# Substitutions in a nanobody designed against a DUF7718 family protein

The target, a DUF7718 family protein from Dermabacteraceae: MTAKPKPEQYTPPPQAACTVETTLVDIGDHLQIEIVQHIYRGKVVRFAIMLYYDDGSERLAEVSRIDTCHGAVHRHRMREGIGDTGETDIIQYIHVDGTEWDVVNSMYDYALDQMFDHAHEYFRRWKQ

The starting nanobody, numbered sequentially like the target: EVQLVESGGGLVQAGGSLRLSCVASGIIDDNSILAWYRQPPGNERDWVATIYGGRTASADSVKGRFTVSRDNAKNTLYLQMNSLEPEDTATYYCWDFGLQIWGQGTLVTVSS

Folding the sequences together gives this model.
């Protein structure tokens, strides 16, 4: 009889086995969305989606990030002047139960929609 | 091989309108991230407008005058350009962010 399963942290396929795609999307108002995705057998198995602000300096400021690090899809909290606060909001745990790639792939679409839908809201909160 | 083919450019007087089309040989759907860029003569390529799903964004210089749209059934991206100014003279390119491919461009010349 199996014991209660312990949580196993999702580990994506190794980067060497994936096609890694990076795209920087212009959305106006000095904001850009960077999309990094790892594709294995036609599915997104790991991603990071970042919102950047170009304030005219030579560095882009990271305003918001949604990624698949640490076995979950989560949003990192960013603040102007501080950067990554270390606090995260977990959106979706990636359970190792045979559905993990389907979950990651569908959450990629959700995360991208969130960035496009809420970019200016994330910017306002980041400025506070 | 997916290709993007722009059309609809030409010579127009200031204050006029044009509609550009970009036909993709592959599928355009709600997950496609598509854009128009333009390259004025002797200058670098500038961002004009982006569309993803029902979301659009455009450069300040064209906001209120240019509208990006798409027709997924026709695999076509559009740019409606109104109130054209001589400064809008450029070769206009469509771009697919996912496939990272450009079209060959269509020339728009706006005379004063």
């Amino acid at each position: 009889m199996t014991a209660k399963p312990k949580p196993e942290q999702y580990t994506p396929p190794p980067q060497a086995a994936c096609t890694v795609e990076t795209t920087l999307v212009d959305i106006g108002d000095h904001l850009q969305i960077e999309i990094v995705q790892h594709i294995y057998r036609g599915k997104v198995v790991r991603f990071a989606i970042m919102l950047y602000y170009d304030d005219g300096s030579e560095r882009l400021a990271e305003v918001s990030r949604i990624d698949t690090c640490h076995g979950a899809v989560h949003r990192h909290r960013m603040r102007e002047g501080i950067g990554d606060t270390g606090e995260t909001d977990i959106i979706q745990y990636i359970h190792v139960d045979g559905t993990e790639w389907d979950v990651v792939n569908s959450m990629y679409d959700y995360a991208l929609d969130q960035m496009f839908d809420h970019a200016h809201e994330y910017f306002r909160r980041w400025k506070q | 091989e997916v290709q993007l083919v722009e059309s609809g450019g030409g010579l127009v007087q200031a204050g006029g309108s044009l509609r550009l089309s970009c036909v993709a040989s592959g599928i355009i759907d709600d997950n496609s991230i598509l854009a128009w860029y333009r390259q004025p003569p002797g200058n670098e390529r500038d961002w004009v407008a982006t569309i993803y799903g029902g979301r659009t964004a455009s450069a300040d210089s064209v906001k209120g005058r240019f509208t990006v749209s798409r027709d997924n059934a026709k695999n076509t991206l559009y740019l409606q350009m109104n109130s054209l100014e001589p400064e809008d003279t450029a070769t206009y390119y469509c771009w697919d962010f996912g496939l990272q491919i450009w079209g060959q461009g269509t020339l728009v010349t706006v005379s004063s």

All structures and binding changes here were predicted by a computational model, and none was measured.

## Step 1: R55N

With R55N, the binder appeared to bind the target far less tightly in the model. In the starting design, R55 of CDR2 reached a target helix, lying against F116 and forming a salt bridge with D117. With asparagine there, the complex could not be placed reliably. A short, neutral amide probably replaced neither the charge pairing nor the nonpolar stem of arginine. The starting design remained the current lead.

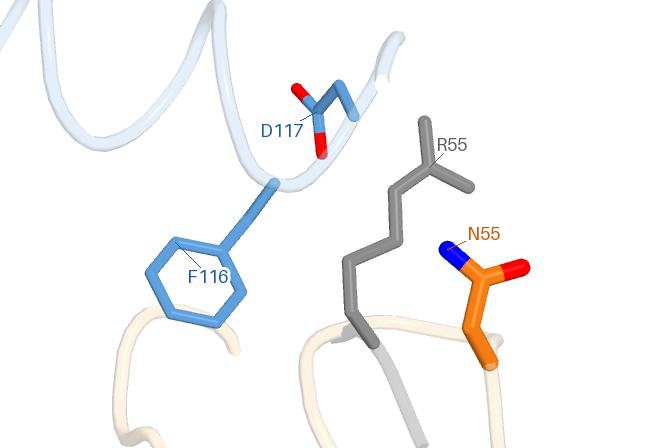
R55N beside target F116 and D117, with the old side chain in gray, the new one in orange and target residues in blue. Throughout, dashed lines are the polar contacts of just the one model drawn; the text counts only contacts that most of the models share.

## Step 2: F97I

F97I left the predicted stability of the complex about the same, and it was not kept. F97 in CDR3 had rested across T23, L24 and V25 of a target strand. Isoleucine retained T23 and V25 but lost L24, while the binder's I33 picked up target L112. The aromatic ring therefore seemed dispensable.

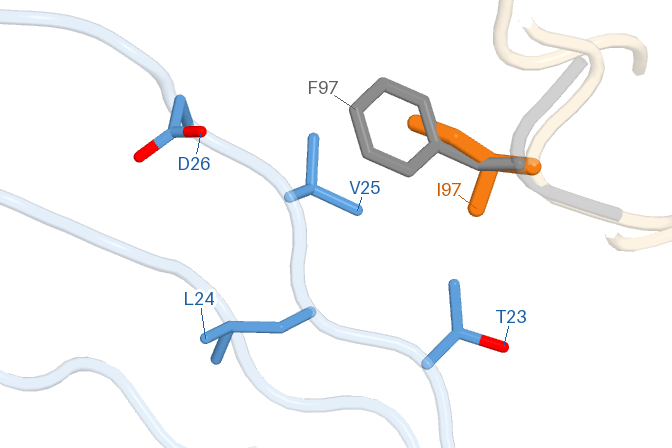
F97I beside target T23, L24, V25 and D26.

## Step 3: I33M and Y52E

The prediction placed I33M with Y52E far below the current lead, with no dependable binding mode. I33 in CDR1 had bridged the target's strand and helix by touching V25 and F116. Y52 in CDR2 had lain against target L112, D113 and F116, with a hydrogen bond to D113. Glutamate would remove that ring and bring negative charge toward an aspartate, a plausible liability, but its effect could not be separated from that of the more flexible methionine.

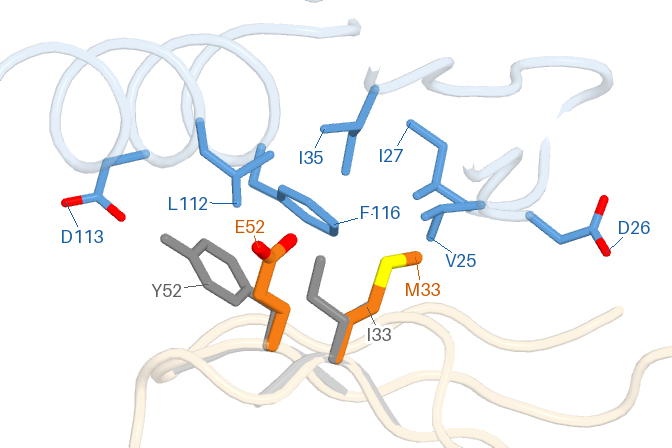
I33M and Y52E laid onto the earlier pose, with target residues including V25, L112, D113 and F116.

## Step 4: T50N

When T50N was tried, predicted binding dropped sharply. T50 in CDR2 had made a hydrogen bond to the backbone of target D26, and the variant gave no trustworthy arrangement of the two proteins. Asparagine can also form hydrogen bonds, but its polar atoms sit farther from the main chain. A backbone partner has little freedom to adjust, so threonine's exact geometry may have mattered.

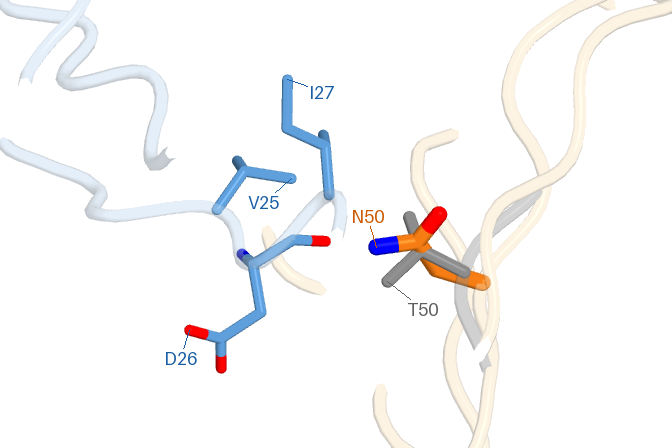
T50N laid onto the earlier pose, beside target V25, D26 and I27.

## Step 5: T50I and F97Y

In this model, T50I together with F97Y left the binder much worse at binding the target, and its position became uncertain. Isoleucine kept threonine's branched shape but lacked the hydroxyl for bonding to the target's D26 backbone. Tyrosine added a hydroxyl to the ring that had covered target T23 through V25. Either a lost hydrogen bond or crowding at the strand could have been responsible.

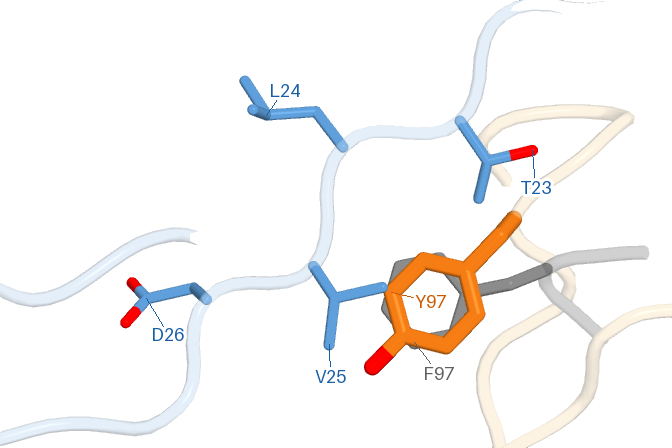
F97Y, one of the two substitutions, beside target T23, L24, V25 and D26.

## Step 6: Y52L

With Y52L, the binder was predicted to hold the target far less tightly, and no reliable complex emerged. Leucine preserved hydrophobic character, but offered neither tyrosine's flat face against target L112 and F116 nor its hydrogen bond to D113. Because this substitution came alone, it suggested that the helix needed more from position 52 than a greasy side chain.

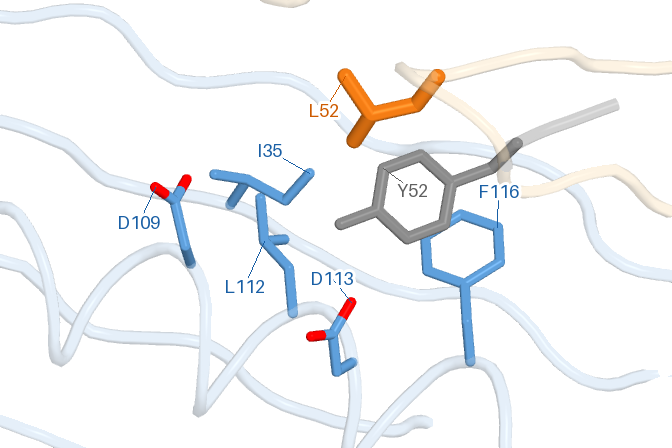
Y52L with target I35, D109, L112, D113 and F116.

## Step 7: F97W

F97W strongly destabilized the modelled complex, leaving the binder without a well-defined placement. Phenylalanine had fitted against target T23, L24 and V25, and the smaller isoleucine had been tolerated. The likeliest reading was that tryptophan's double ring was too bulky for the space between CDR3 and the strand.

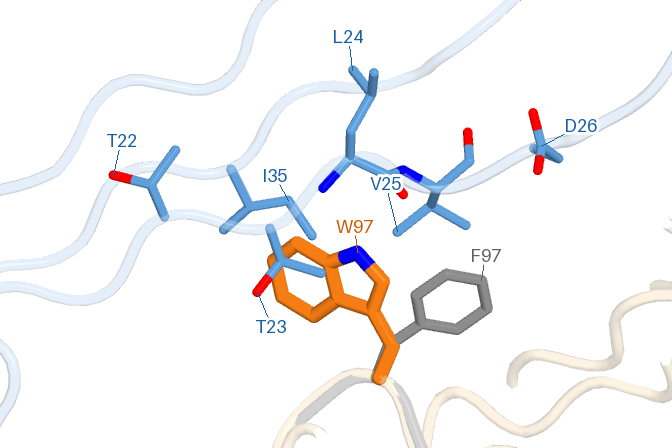
F97W laid onto the earlier pose, with target T22 through D26 and I35.

## Step 8: R55H

The model put R55H well below the current lead and could not settle on how it bound. Histidine is shorter than arginine and mostly uncharged at neutral pH, so it was unlikely to preserve the salt bridge to target D117. Its small, polar ring presumably offered too little against target F116 to compensate.

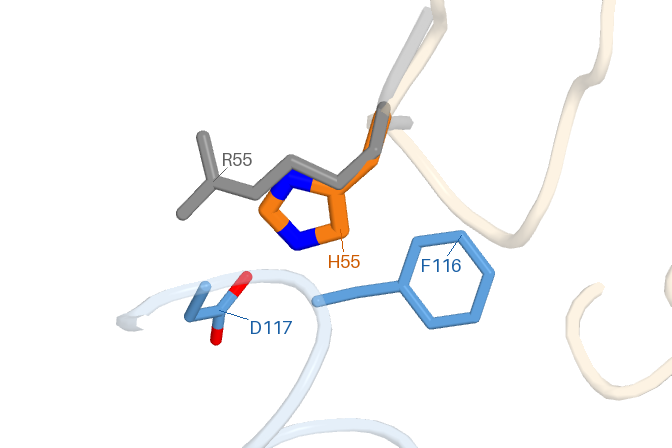
R55H beside target F116 and D117.

## Step 9: Q100L

On trying Q100L, binding dropped according to the model, though less severely than with R55H. Q100 in CDR3 had formed a hydrogen bond to the backbone of target T22, whereas leucine made no lasting contact with the target. This end of the strand seemed to call for a polar partner, since nothing nonpolar replaced the lost bond. Glutamine was retained.

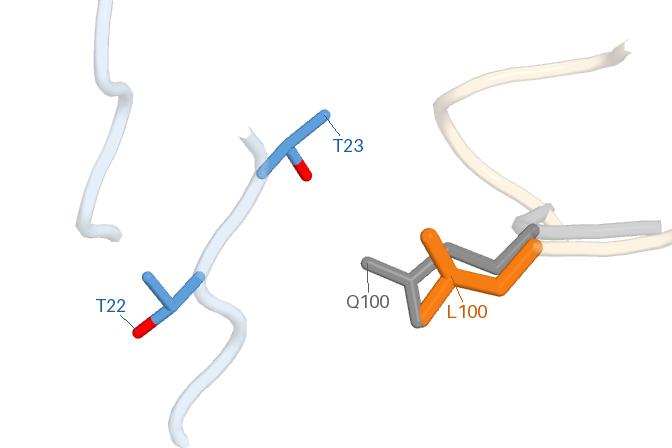
Q100L beside target T22 and T23.

## Step 10: R55Q

In the model, R55Q made the binder far worse at binding the target. Glutamine only grazed target F116, D117 and H120, where arginine had packed against F116 and paired with D117. The binder also shifted. Its W95 gained target T23 and V25, and its F97 reached I35, but its I33 lost V25 and its Y52 stopped packing against L112 and D113. A weak hold at position 55 may thus have loosened the neighbouring grip on the helix.

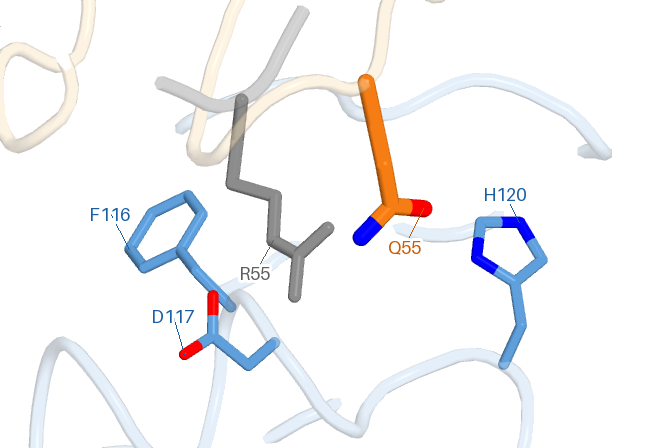
R55Q with target F116, D117 and H120.

## Step 11: R55F

With R55F, the binder was predicted to bind more tightly, and this variant became the current lead. Phenylalanine gave up the salt bridge to target D117, kept contact with F116 and added I27, linking the helix to the strand.

The salt bridge was therefore not essential. Burying a nonpolar ring against these hydrophobic target residues probably more than repaid its loss. Asparagine, histidine and glutamine had presumably surrendered the same charge without offering comparable packing.

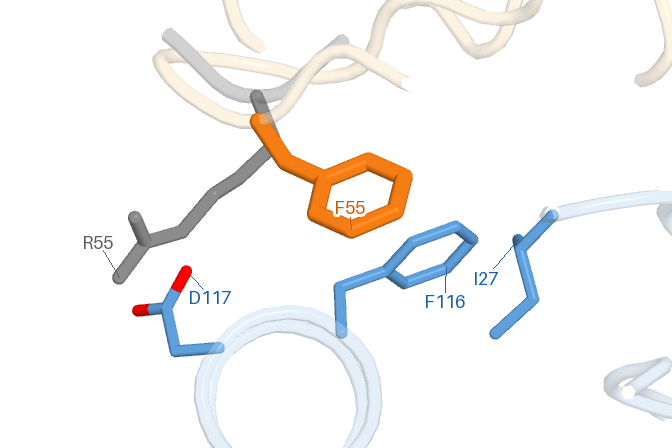
R55F with target I27, F116 and D117.

## Step 12: Y52Q and F55M

Together, Y52Q and F55M greatly destabilized the predicted complex, and no credible docking was found. The pair removed both CDR2 rings that had met target F116, putting at risk the bond from binder Y52 to D113 and the contact from binder F55 to I27. Flexible side chains may have filled this surface poorly, although the loss could not be assigned to either one. The current lead kept Y52 and F55.

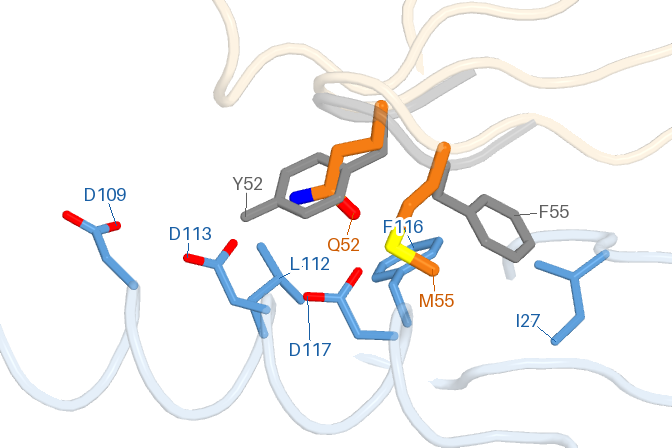
Y52Q and F55M laid onto the earlier pose, with target residues including I27, L112, D113 and F116.

## Step 13: N31R

The prediction placed N31R above the current lead, and it was carried forward alongside R55F. N31 in CDR1 had made no persistent contact with the target. Arginine lay against target D109 and formed salt bridges with both D109 and D113. These aspartates sit a turn apart on the same helical face, which likely suited a long, positively charged side chain. No existing contact had to be sacrificed.

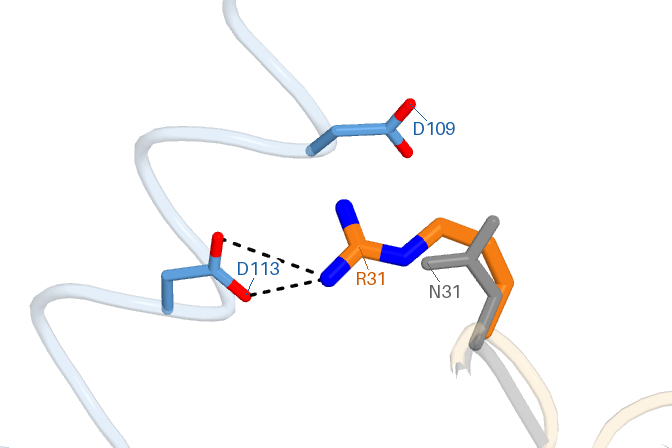
N31R beside target D109 and D113.

## Step 14: G54S and F97G

When G54S and F97G were tried together, predicted binding rose, and both entered the current lead. Position 54 in CDR2 had no stable target contact as either glycine or serine. At 97, the ring's packing against target T23, L24 and V25 gave way to a hydrogen bond from the glycine backbone to T23. Meanwhile, the binder's W95 came to rest against T23 and V25.

Removing the ring may have let CDR3 settle closer to the strand, with W95 taking over the packing. Serine could also have influenced the shape of CDR2, however, and neither substitution was tested alone.

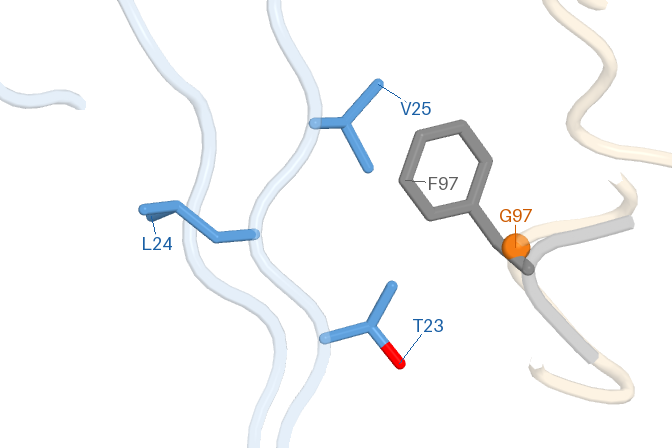
F97G, one of the two substitutions, beside target T23, L24 and V25.

## Step 15: G97Q

In this model, G97Q left the binder about as good at binding as before, so glycine stayed. In place of glycine's backbone bond, glutamine made its own hydrogen bond to target T23 and packed against T23 and V25. The binder's Q100, however, lost its hydrogen bonds to T23 and the T22 backbone, and simply leaned on T23. The gains and losses seemed to cancel, as though the two glutamines competed for the same stretch of strand.

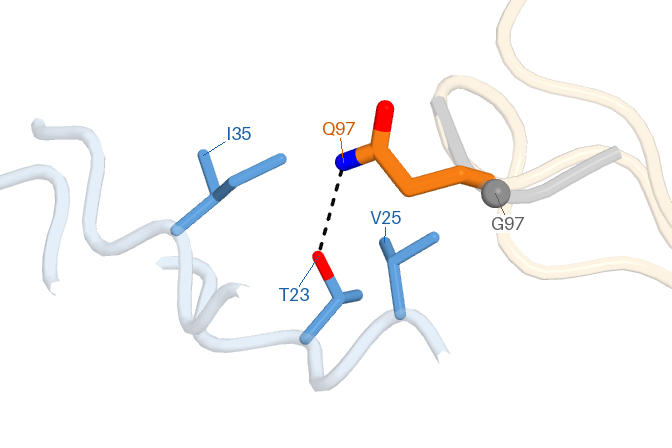
G97Q with target T23, V25 and I35.

## Step 16: G98Q

With G98Q, the binder was expected to bind about as tightly as the current lead, which was left unchanged. G98 in CDR3 had only brushed target E21. Glutamine extended toward target Q37, Y108 and L112 as well, but all of these contacts were marginal. Proximity without close packing or a firm hydrogen bond apparently added little.

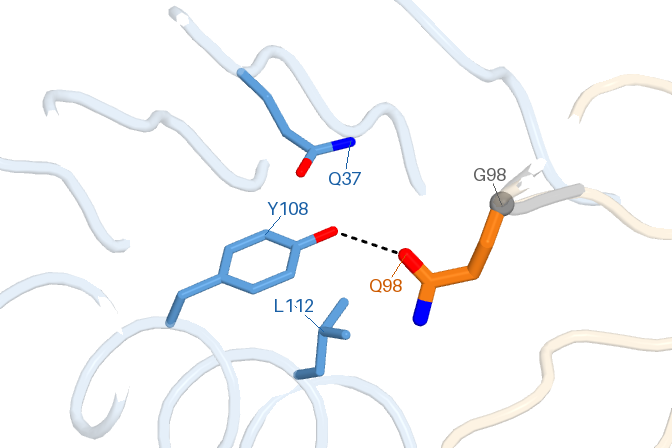
G98Q with target Q37, Y108 and L112.

## Step 17: T56L and G98T

T56L with G98T left the modelled complex essentially as stable as before, and neither was adopted. Position 56 in CDR2 did not engage the target as threonine or as leucine. Threonine at 98 merely skimmed target E21, as glycine had. Both positions seemed to lie outside the part of the binder that carried the interface.

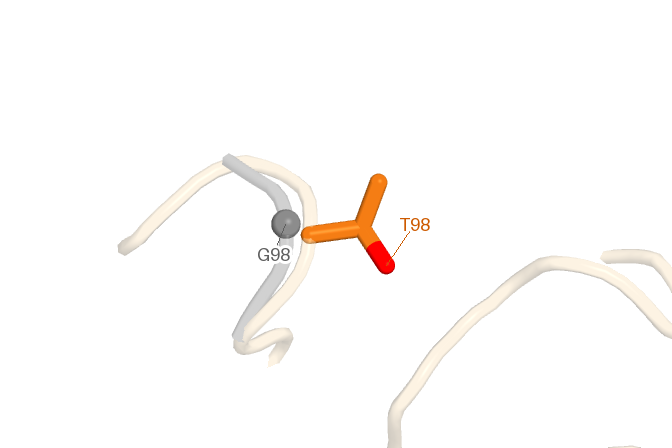
G98T, one of the two substitutions, with no target residue close enough to be drawn.

## Step 18: Y52D

The model placed Y52D far below the current lead. The contacts from binder Y52 to target L112, D113 and F116 disappeared, and the binder adopted a different pose. There, the aspartate packed against and hydrogen-bonded to target Y40 and formed a salt bridge with R41. Losing the ring and bringing a carboxylate near D113 probably disfavoured the original site, and the new contacts did not compensate. Y52 was retained.

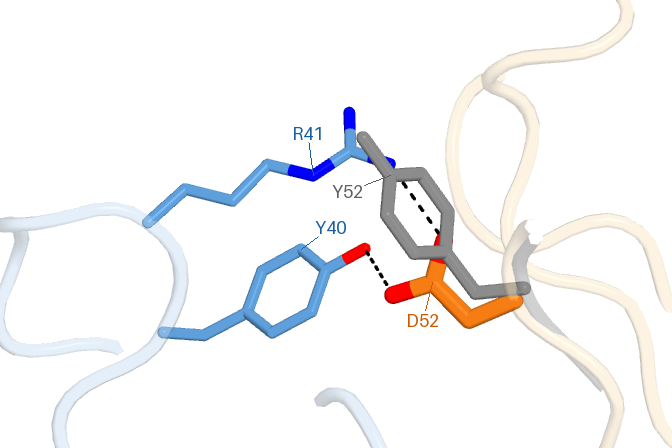
Y52D with target Y40 and R41, the old binder laid onto the new pose.

## The final design

The best design was the one from step 14, carrying N31R, G54S, R55F and F97G. Its predicted binding was far better than that of the starting nanobody, and its interface was modelled with confidence.

Its sequence: EVQLVESGGGLVQAGGSLRLSCVASGIIDDRSILAWYRQPPGNERDWVATIYGSFTASADSVKGRFTVSRDNAKNTLYLQMNSLEPEDTATYYCWDGGLQIWGQGTLVTVSS

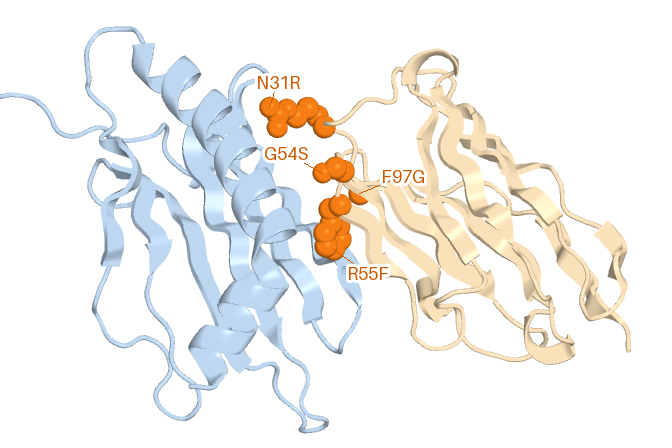
The final complex, with the target in pale blue, the binder in pale orange and side chains that differ from the start as orange spheres.

## What this target wants from a binder

The predictions favoured a binder that covered the hydrophobic surface between the target's strand and helix. Binder I33 met V25, L112 and F116, while F55 met I27 and F116. At 55, phenylalanine was preferred to arginine, and both to asparagine, histidine or glutamine. Position 52 favoured tyrosine, which combined a ring against the helix with a hydrogen bond to D113; every variant that replaced it fared far worse. Beside it, arginine at 31 suited the acidic helical face, lying against D109 and pairing with D113 in the final model.

Along the strand, the predictions favoured well-placed hydrogen bonds, from binder T50 to the D26 backbone and from Q100 to T23 and the T22 backbone. The framework's Y37 and W47 also engaged target D26, though neither was varied. With binder W95 covering T23 and V25, position 97 could be glycine or glutamine, whereas positions 56 and 98 offered no gain with the residues tried.

The changes to avoid, by these predictions, were loss of the tyrosine at 52, neutral polar side chains at 55, tryptophan at 97, and replacements that disturbed the hydrogen bonds made by T50 and Q100 to the target's backbone.